# Fitting a nanobody to a charged, helical patch on a DNA methylase

This site on a DNA methylase poses a problem of mixed chemistry. Acidic and basic side chains share a mostly helical surface with histidine, tyrosine and tryptophan rings. A binder has to cover nonpolar surface while finding partners for the polar groups that it takes away from water.

Target sequence: MKRSPLFSEELGIALGRRNDREYFKWFLASLLFGARISATIAVHTYQAFARHHLLRPRRILDAGWDYLVNPIMREGGYVRYDGRKSTQVLRDCQFLLSEYRGSLSRLHERATDEEDLEAKLLAFYGVGPVTTNIFLRELRPCWAKADPEPLPMVLEAARAVGLDMDAFERKSVAFARIEAGLIRLHKEVR

Starting nanobody (VHH): QVQLVESGGGLVQAGGSLRLSCAASGSNLRIRNAGWYRQAPGKQRDFLAVIFSDGEIPYADSVKGRFTISRDNAKNTAYLQMNSLKVEDTAVYYCAAKFGPYSSWNYWGQGTQVTVSS

Predicted structure:
Amino acid sequence: MKRSPLFSEELGIALGRRNDREYFKWFLASLLFGARISATIAVHTYQAFARHHLLRPRRILDAGWDYLVNPIMREGGYVRYDGRKSTQVLRDCQFLLSEYRGSLSRLHERATDEEDLEAKLLAFYGVGPVTTNIFLRELRPCWAKADPEPLPMVLEAARAVGLDMDAFERKSVAFARIEAGLIRLHKEVR
Amino acid sequence: QVQLVESGGGLVQAGGSLRLSCAASGSNLRIRNAGWYRQAPGKQRDFLAVIFSDGEIPYADSVKGRFTISRDNAKNTAYLQMNSLKVEDTAVYYCAAKFGPYSSWNYWGQGTQVTVSS
Repeated sequence: MKRSPLFSEELGIALGRRNDREYFKWFLASLLFGARISATIAVHTYQAFARHHLLRPRRILDAGWDYLVNPIMREGGYVRYDGRKSTQVLRDCQFLLSEYRGSLSRLHERATDEEDLEAKLLAFYGVGPVTTNIFLRELRPCWAKADPEPLPMVLEAARAVGLDMDAFERKSVAFARIEAGLIRLHKEVR
Repeated sequence: QVQLVESGGGLVQAGGSLRLSCAASGSNLRIRNAGWYRQAPGKQRDFLAVIFSDGEIPYADSVKGRFTISRDNAKNTAYLQMNSLKVEDTAVYYCAAKFGPYSSWNYWGQGTQVTVSS
């Protein structure tokens, strides 16, 4: 558990580098994982963004809606609600550029506390509590205000294997790795 | 008002080459991004290649190494050089272009037929 790979790491995203390029890659991935689609489709769709060099907000806006639908969403197998997801991605890229000059670090710096950080993320188009949790839980070691409550399914999975999560520092990489492992364990049992 | 006009289609033998052109006309708008797609009868429209304003050029795996997209900004025109053509390349070829950063949608040409005979 405590050595489980992070979901960001499996996508080749290096959050430990503490830069806006890596934060945006993870934000884009979180928008895809937060949808009601399989994790496999979310991964393949992120990889399509990567193959097409669409990992920066200005590049995504420049590509436009038609290109996001075909070939990006199509290559990922994201065929249901592909138009809606493409609209969300575009609007959220525009919002990030307009409000924060494209910098998620700037969003974090402007947040007054943990609750305000979550509120600022919820202000993005189509971003709800699930996407917010996905994004913030792997930023625990990097962002002082990123400390979302562990999901009930994570706490249940921990109890089932006799793991005491309170034995680990919540802001540590070890805690984030344990969370990732427990989420994988829960999804395998589903 | 803005029109994209494809040209260069036709009948060609397998192994041959064709060069498609896509010219923007009817406006002073300059092509920002240009792409090529194709559609065979009864099939979905397939992405082939795009040339972005910053010079990035993604290709579909099915045509990589055989097809080359390029542009001539002075002529407001995009090109698709198609080499080593196969019967499977038979389709209507469509050009698509985006003219500004605020436009969400591509403009599309009417299409040009490419037929590859064995």

Every complex here is a computed model, and every binding outcome is a prediction drawn from those models. Numbering runs sequentially along each chain and follows no antibody scheme.

At the start, the binder's framework residues Y37, Q44, R45 and D46 hold target N70 and R74. Framework F47 joins V50 and F52 of CDR2, the second binding loop, around target Y67. CDR1 meets target D62, and CDR3 reaches target D62 and D66. Each variant is made from the best design so far, called the parent sequence.

## Variant 1: F52->R + W105->K

F52->R + W105->K versus the parent sequence: weaker predicted binding. In CDR2, binder F52 rests on target A63 and Y67, whereas arginine hydrogen-bonds to the backbone of target H52 and H53, near the positive target R59. In CDR3, lysine loses the tryptophan's contact with target D66. Lost packing or charge repulsion could be responsible, and the pair does not separate them.

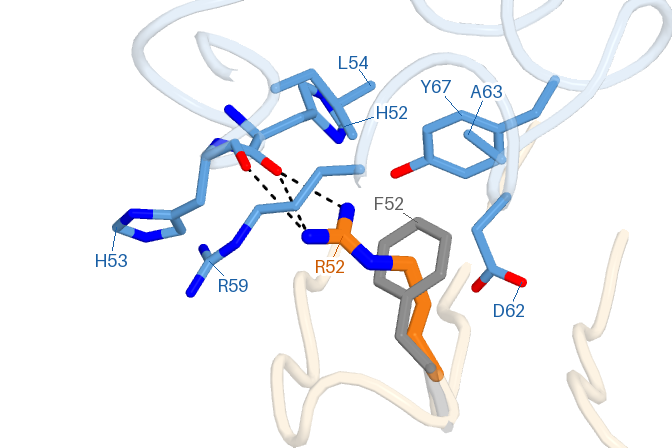
F52->R is shown with the old side chain in gray, the new one in orange, and target residues including H52, H53, R59 and Y67 in blue. In every panel, a dashed line is a polar contact in that particular model; only those that persist from model to model count as bonds in the text.

## Variant 2: E56->H

If you make E56->H in this binder, predicted binding stays about the same. The CDR2 glutamate lies against target H53, and histidine keeps that contact while adding a hydrogen bond. A new hydrogen bond often just replaces one to water, which may be the case here. The parent sequence stays.

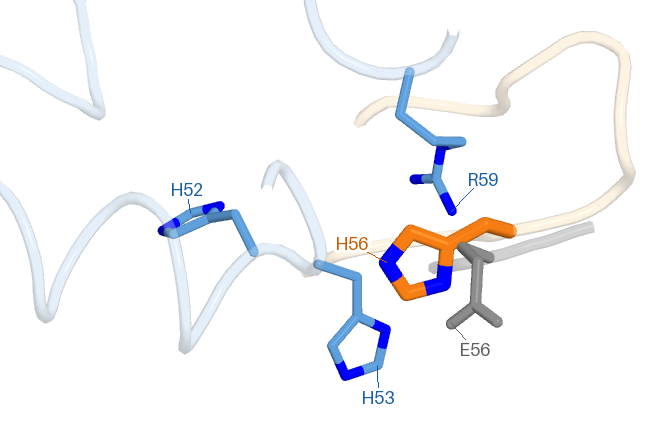
E56->H is shown with target H52, H53 and R59.

## Variant 3: V50->E + S53->Y

V50->E + S53->Y, compared with the parent sequence, is predicted to reduce affinity. Binder V50 normally touches target Y67, and binder S53 hydrogen-bonds to target D62. The variant docks differently, with both new residues only grazing target R80. A charge at a nonpolar contact and a bulky ring replacing serine are both plausible causes.

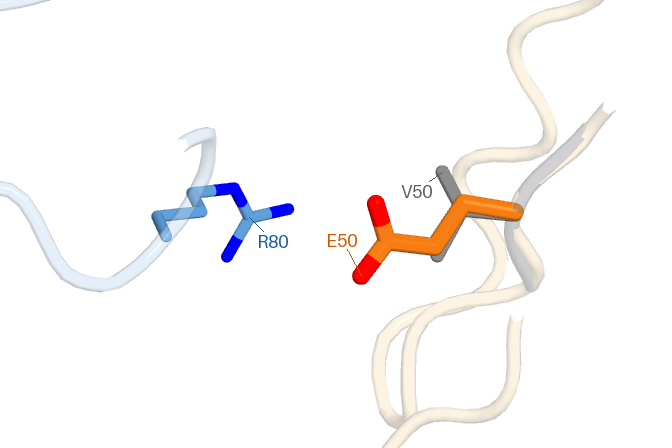
V50->E is shown with target R80, the old binder laid onto the new pose.

## Variant 4: R32->K + P58->V

In silico, the affinity of R32->K + P58->V improves over the parent sequence. In CDR1, lysine gives up the arginine's salt bridge to target D62 and finds no steady partner. In CDR2, valine sits against target H52, as proline does. These contacts do not explain the gain. Both mutations are carried forward.

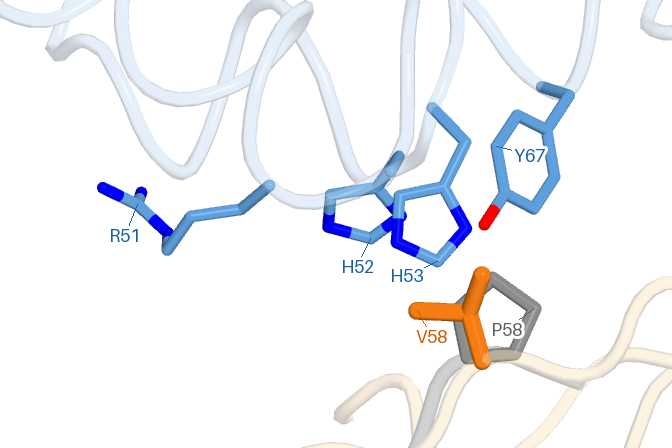
P58->V is shown with target R51, H52, H53 and Y67.

## Variant 5: F52->T + K98->R

Relative to the parent sequence, F52->T + K98->R greatly weakens the predicted association. No reliable pose emerges, so new contacts cannot be assigned. Threonine is probably too small to replace the ring on target A63 and Y67. The CDR3 change, where binder K98 skims target residues 61 to 64, may also contribute.

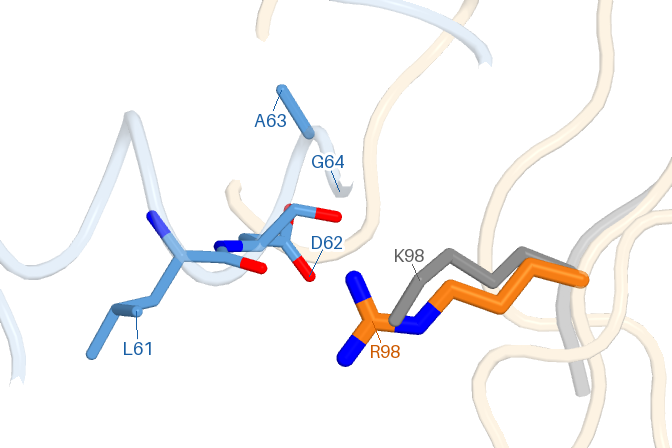
K98->R is shown on the earlier design's pose with target L61, D62, A63 and G64.

## Variant 6: K98->H + Y107->N

K98->H + Y107->N versus the parent sequence: much weaker predicted binding. In CDR3, histidine settles against target D62, A63 and Y67, while position 107 moves from target D66 to Y67. The pose shifts, and binder N33, Y37 and Q44 lose hydrogen bonds to target D62, N70 and R74. The new local contacts apparently cannot repay those losses.

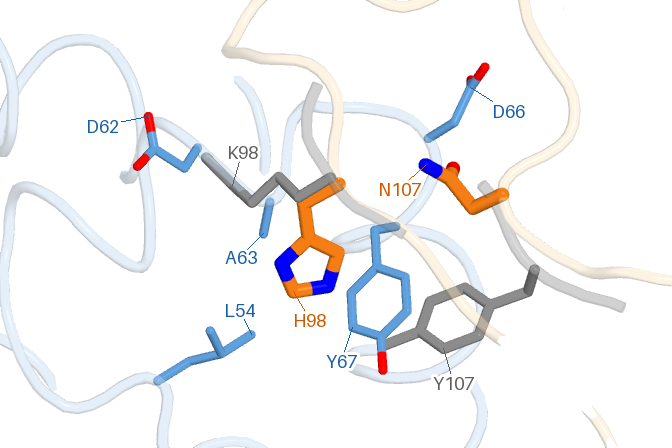
K98->H + Y107->N is shown with target D62, A63, D66 and Y67, the old binder laid onto the new pose.

## Variant 7: D54->S

If you make D54->S, predicted binding goes down. The CDR2 aspartate forms a salt bridge with target R59, while neutral serine has no lasting contact. Neighboring binder S53 and E56 also lose hydrogen bonds. This single mutation suggests that the charge pair both attracts the target and positions the loop.

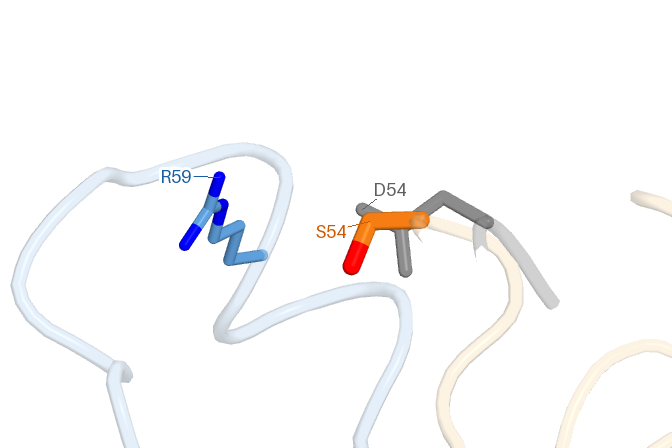
D54->S is shown with target R59.

## Variant 8: V50->I + V58->I

V50->I + V58->I is predicted to roughly preserve the affinity of the parent sequence. Binder I50 still meets target Y67, and I58 extends from target H52 to H53, although binder W105 loses contacts. Slightly larger branched side chains seem to be tolerated together at these CDR2 positions. Neither is carried forward.

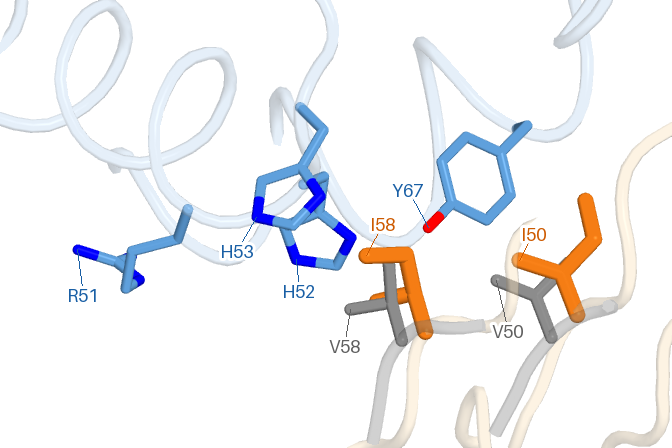
V50->I + V58->I is shown with target R51, H52, H53 and Y67.

## Variant 9: D54->T + E56->R

In silico, the affinity of D54->T + E56->R declines sharply from that of the parent sequence, and the binder cannot be placed with confidence. In the parent sequence, binder D54 pairs with target R59, and binder E56 touches target H53 and R59. Removing both acids and adding a positive charge likely turns attraction into repulsion.

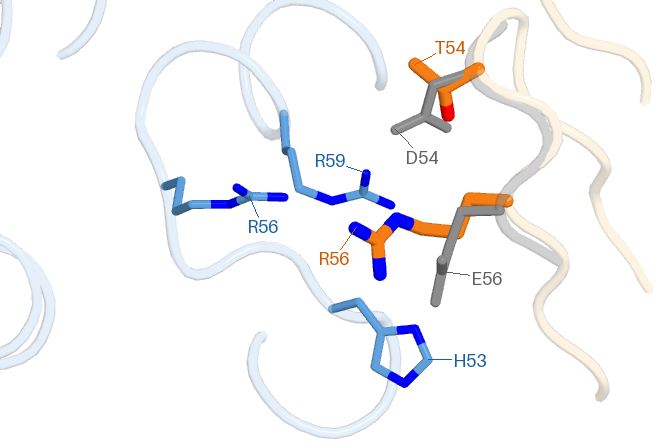
D54->T + E56->R is shown on the earlier design's pose with target H53, R56 and R59.

## Variant 10: V58->G + S104->T

Relative to the parent sequence, V58->G + S104->T greatly weakens the modeled association. Glycine loses the valine's contact with target H52, while the CDR3 threonine turns a glancing contact with target D66 into a hydrogen bond. The pose shifts, breaking framework hydrogen bonds to target N70 and R74. The missing valine side chain is a plausible cause, though it is not isolated.

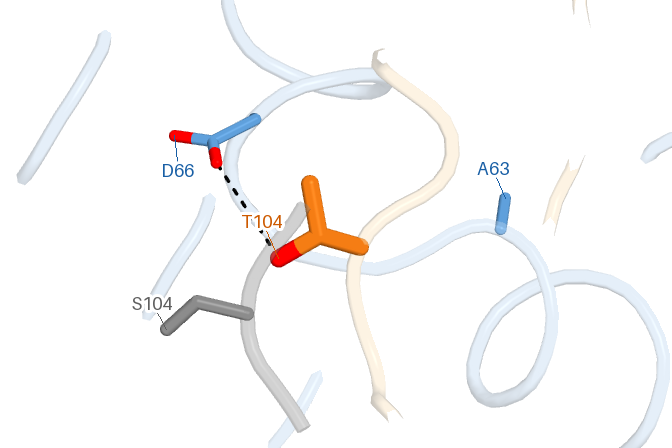
S104->T is shown with target A63 and D66.

## Variant 11: N33->R

N33->R versus the parent sequence: about equivalent in predicted binding. The CDR1 arginine keeps the asparagine's hydrogen bond to the backbone of target D62 and also reaches target A63 and Y67. Meanwhile, binder W105 loses its contacts with those two residues, so gains and losses may cancel. The parent sequence stays.

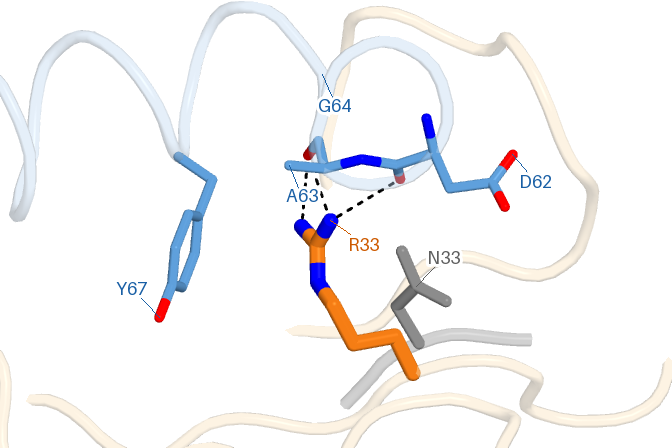
N33->R is shown with target D62, A63, G64 and Y67.

## Variant 12: V50->L + D54->T

If you make V50->L + D54->T, predicted binding drops steeply. Leucine still touches target Y67, but threonine loses the salt bridge to target R59, and binder F52 comes off target Y67. Binder E56 picks up a bridge to that arginine, apparently without compensating. The missing aspartate probably matters again, and leucine's shape may add to the cost.

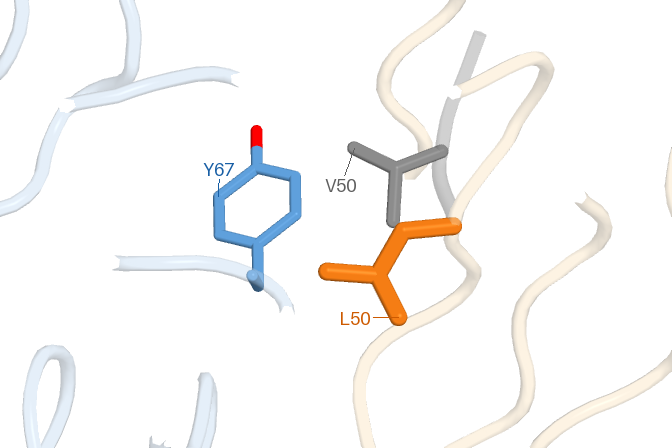
V50->L is shown with target Y67.

## Variant 13: F52->L + I57->V

F52->L + I57->V, compared with the parent sequence, is predicted to reduce affinity greatly. Where the ring covers target A63 and Y67, leucine only brushes target R59, D62 and A63. Binder position 57 loses a faint contact with target H53. Poorer packing at 52 is a likely cause, though valine could also alter CDR2's shape.

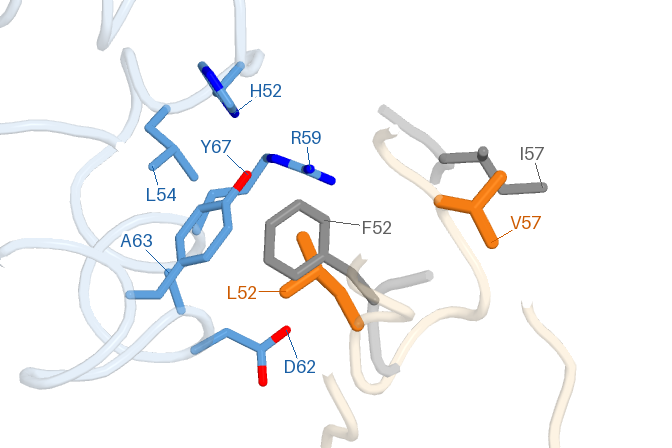
F52->L + I57->V is shown with target R59, D62, A63 and Y67.

## Variant 14: F52->M

In silico, the affinity of F52->M declines relative to the parent sequence. Methionine keeps the contacts with target A63 and Y67, but binder W105 loses contacts with target A63, D66 and Y67. Hydrophobicity alone seems insufficient here, perhaps because a flexible chain supports its neighbors less well than a flat ring.

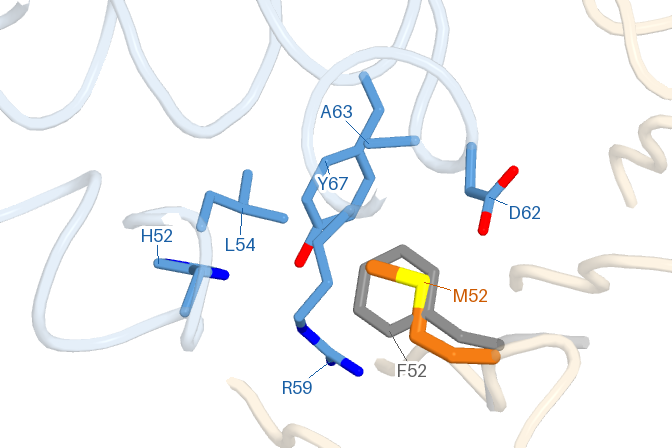
F52->M is shown with target H52, A63 and Y67.

## Variant 15: V58->Q

Relative to the parent sequence, V58->Q greatly weakens the predicted association. Valine rests on target H52, while the glutamine variant yields no dependable pose. Together with the other substitutions at binder position 58, this suggests a preference for a compact, nonpolar side chain.

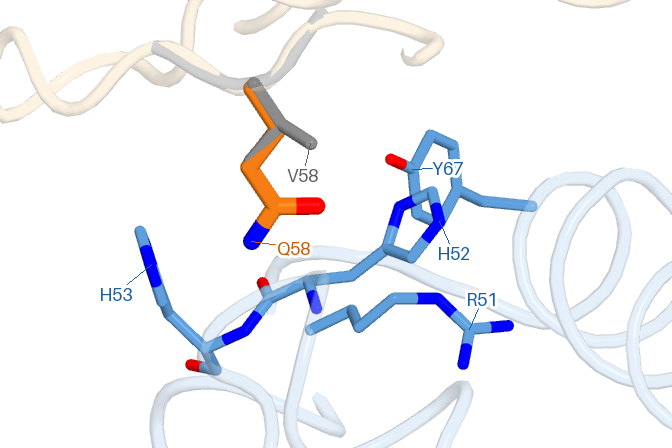
V58->Q is shown on the earlier design's pose with target R51, H52, H53 and Y67.

## Variant 16: W105->F

W105->F versus the parent sequence: stronger predicted binding. Tryptophan lies on target D66 and Y67 and hydrogen-bonds to the backbone of target A63, whereas phenylalanine leans on target W65. On either side, binder S104 and N106 gain backbone hydrogen bonds to target W65 and D66. The smaller ring may let CDR3 seat more comfortably. The mutation is carried forward.

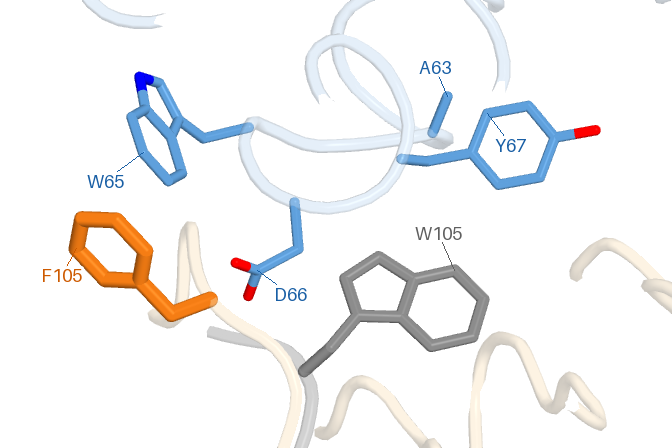
W105->F is shown with target A63, W65, D66 and Y67.

## Variant 17: F52->R + E56->D

If you make F52->R + E56->D, predicted binding goes up. Arginine trades the ring's packing for hydrogen bonds to target Y67 and the backbone of target H52. Aspartate keeps the hydrogen bond to target H53 and adds a salt bridge to target R59, possibly easing repulsion between the two arginines.

Variant 1 has the same arginine, also with an acid bridging target R59, yet the opposite outcome. The difference could lie in the shorter acid or in having phenylalanine instead of lysine at binder position 105. Both new mutations are carried forward.

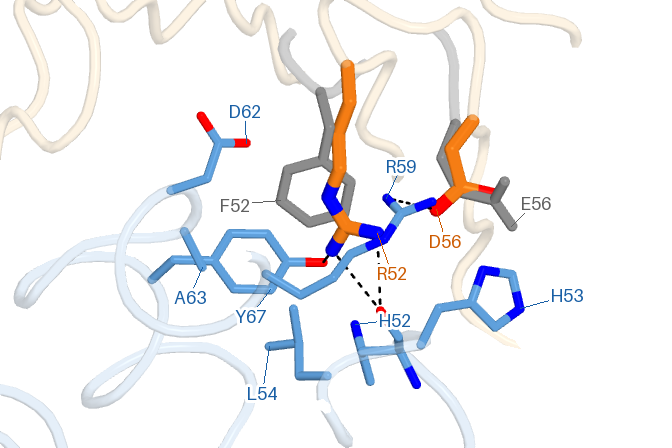
F52->R + E56->D is shown with target H52, H53, R59 and Y67.

## Variant 18: S104->F + N106->K

S104->F + N106->K, compared with the parent sequence, is predicted to reduce affinity greatly. The original CDR3 residues hold target W65 and D66 through backbone hydrogen bonds. In the shifted pose, phenylalanine meets target V43 and lysine has no stable partner. Even backbone contacts appear to depend on which side chains the loop carries. The parent sequence stays.

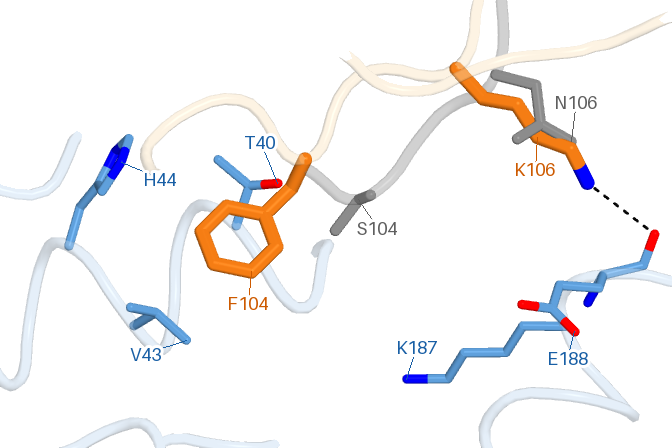
S104->F + N106->K is shown with target T40, V43 and H44, the old binder laid onto the new pose.

## The resulting design

The best design carries R32->K + F52->R + E56->D + P58->V + W105->F. It is predicted to bind far better than the starting nanobody, and its interface is modeled with confidence.

Final sequence: QVQLVESGGGLVQAGGSLRLSCAASGSNLRIKNAGWYRQAPGKQRDFLAVIRSDGDIVYADSVKGRFTISRDNAKNTAYLQMNSLKVEDTAVYYCAAKFGPYSSFNYWGQGTQVTVSS

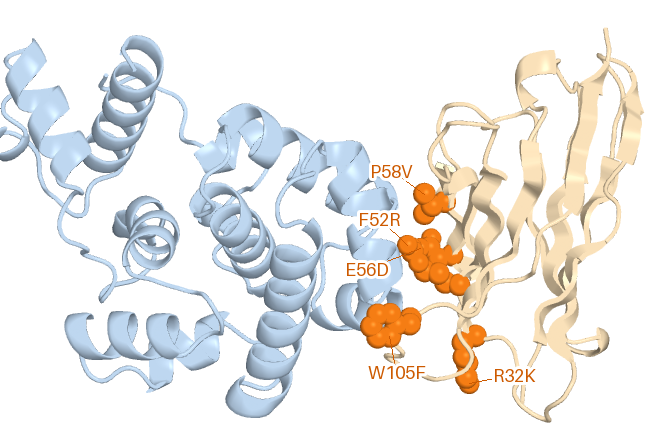
The whole final complex is shown with the target in pale blue, the binder in pale orange and the side chains that differ from the start as orange spheres.

## What this target wants from a binder

The predictions favor acidic CDR2 residues facing target R59, with aspartate at binder positions 54 and 56. They favor compact nonpolar side chains such as valine at binder 50 and 58, against target Y67 and H52. At binder 52, they favor phenylalanine over methionine, or arginine when accompanied by binder D56 and F105.

In CDR3, they favor phenylalanine at 105 against target W65, flanked by binder S104 and N106 with their backbone hydrogen bonds. The best model also keeps binder N33 on target D62, F47 on target H52, Y67 and P71, and Y37 and residues 44 to 46 on target N70 and R74. Those framework positions are never mutated, so their preferences remain untested.

The predictions argue against removing the acid at binder 54 or placing glutamine at 58. With less certainty, because the mutations come in pairs, they also disfavor glutamate at 50, threonine or leucine at 52, arginine at 56, glycine at 58, and CDR3 changes that gain a local contact while displacing the rest of the interface.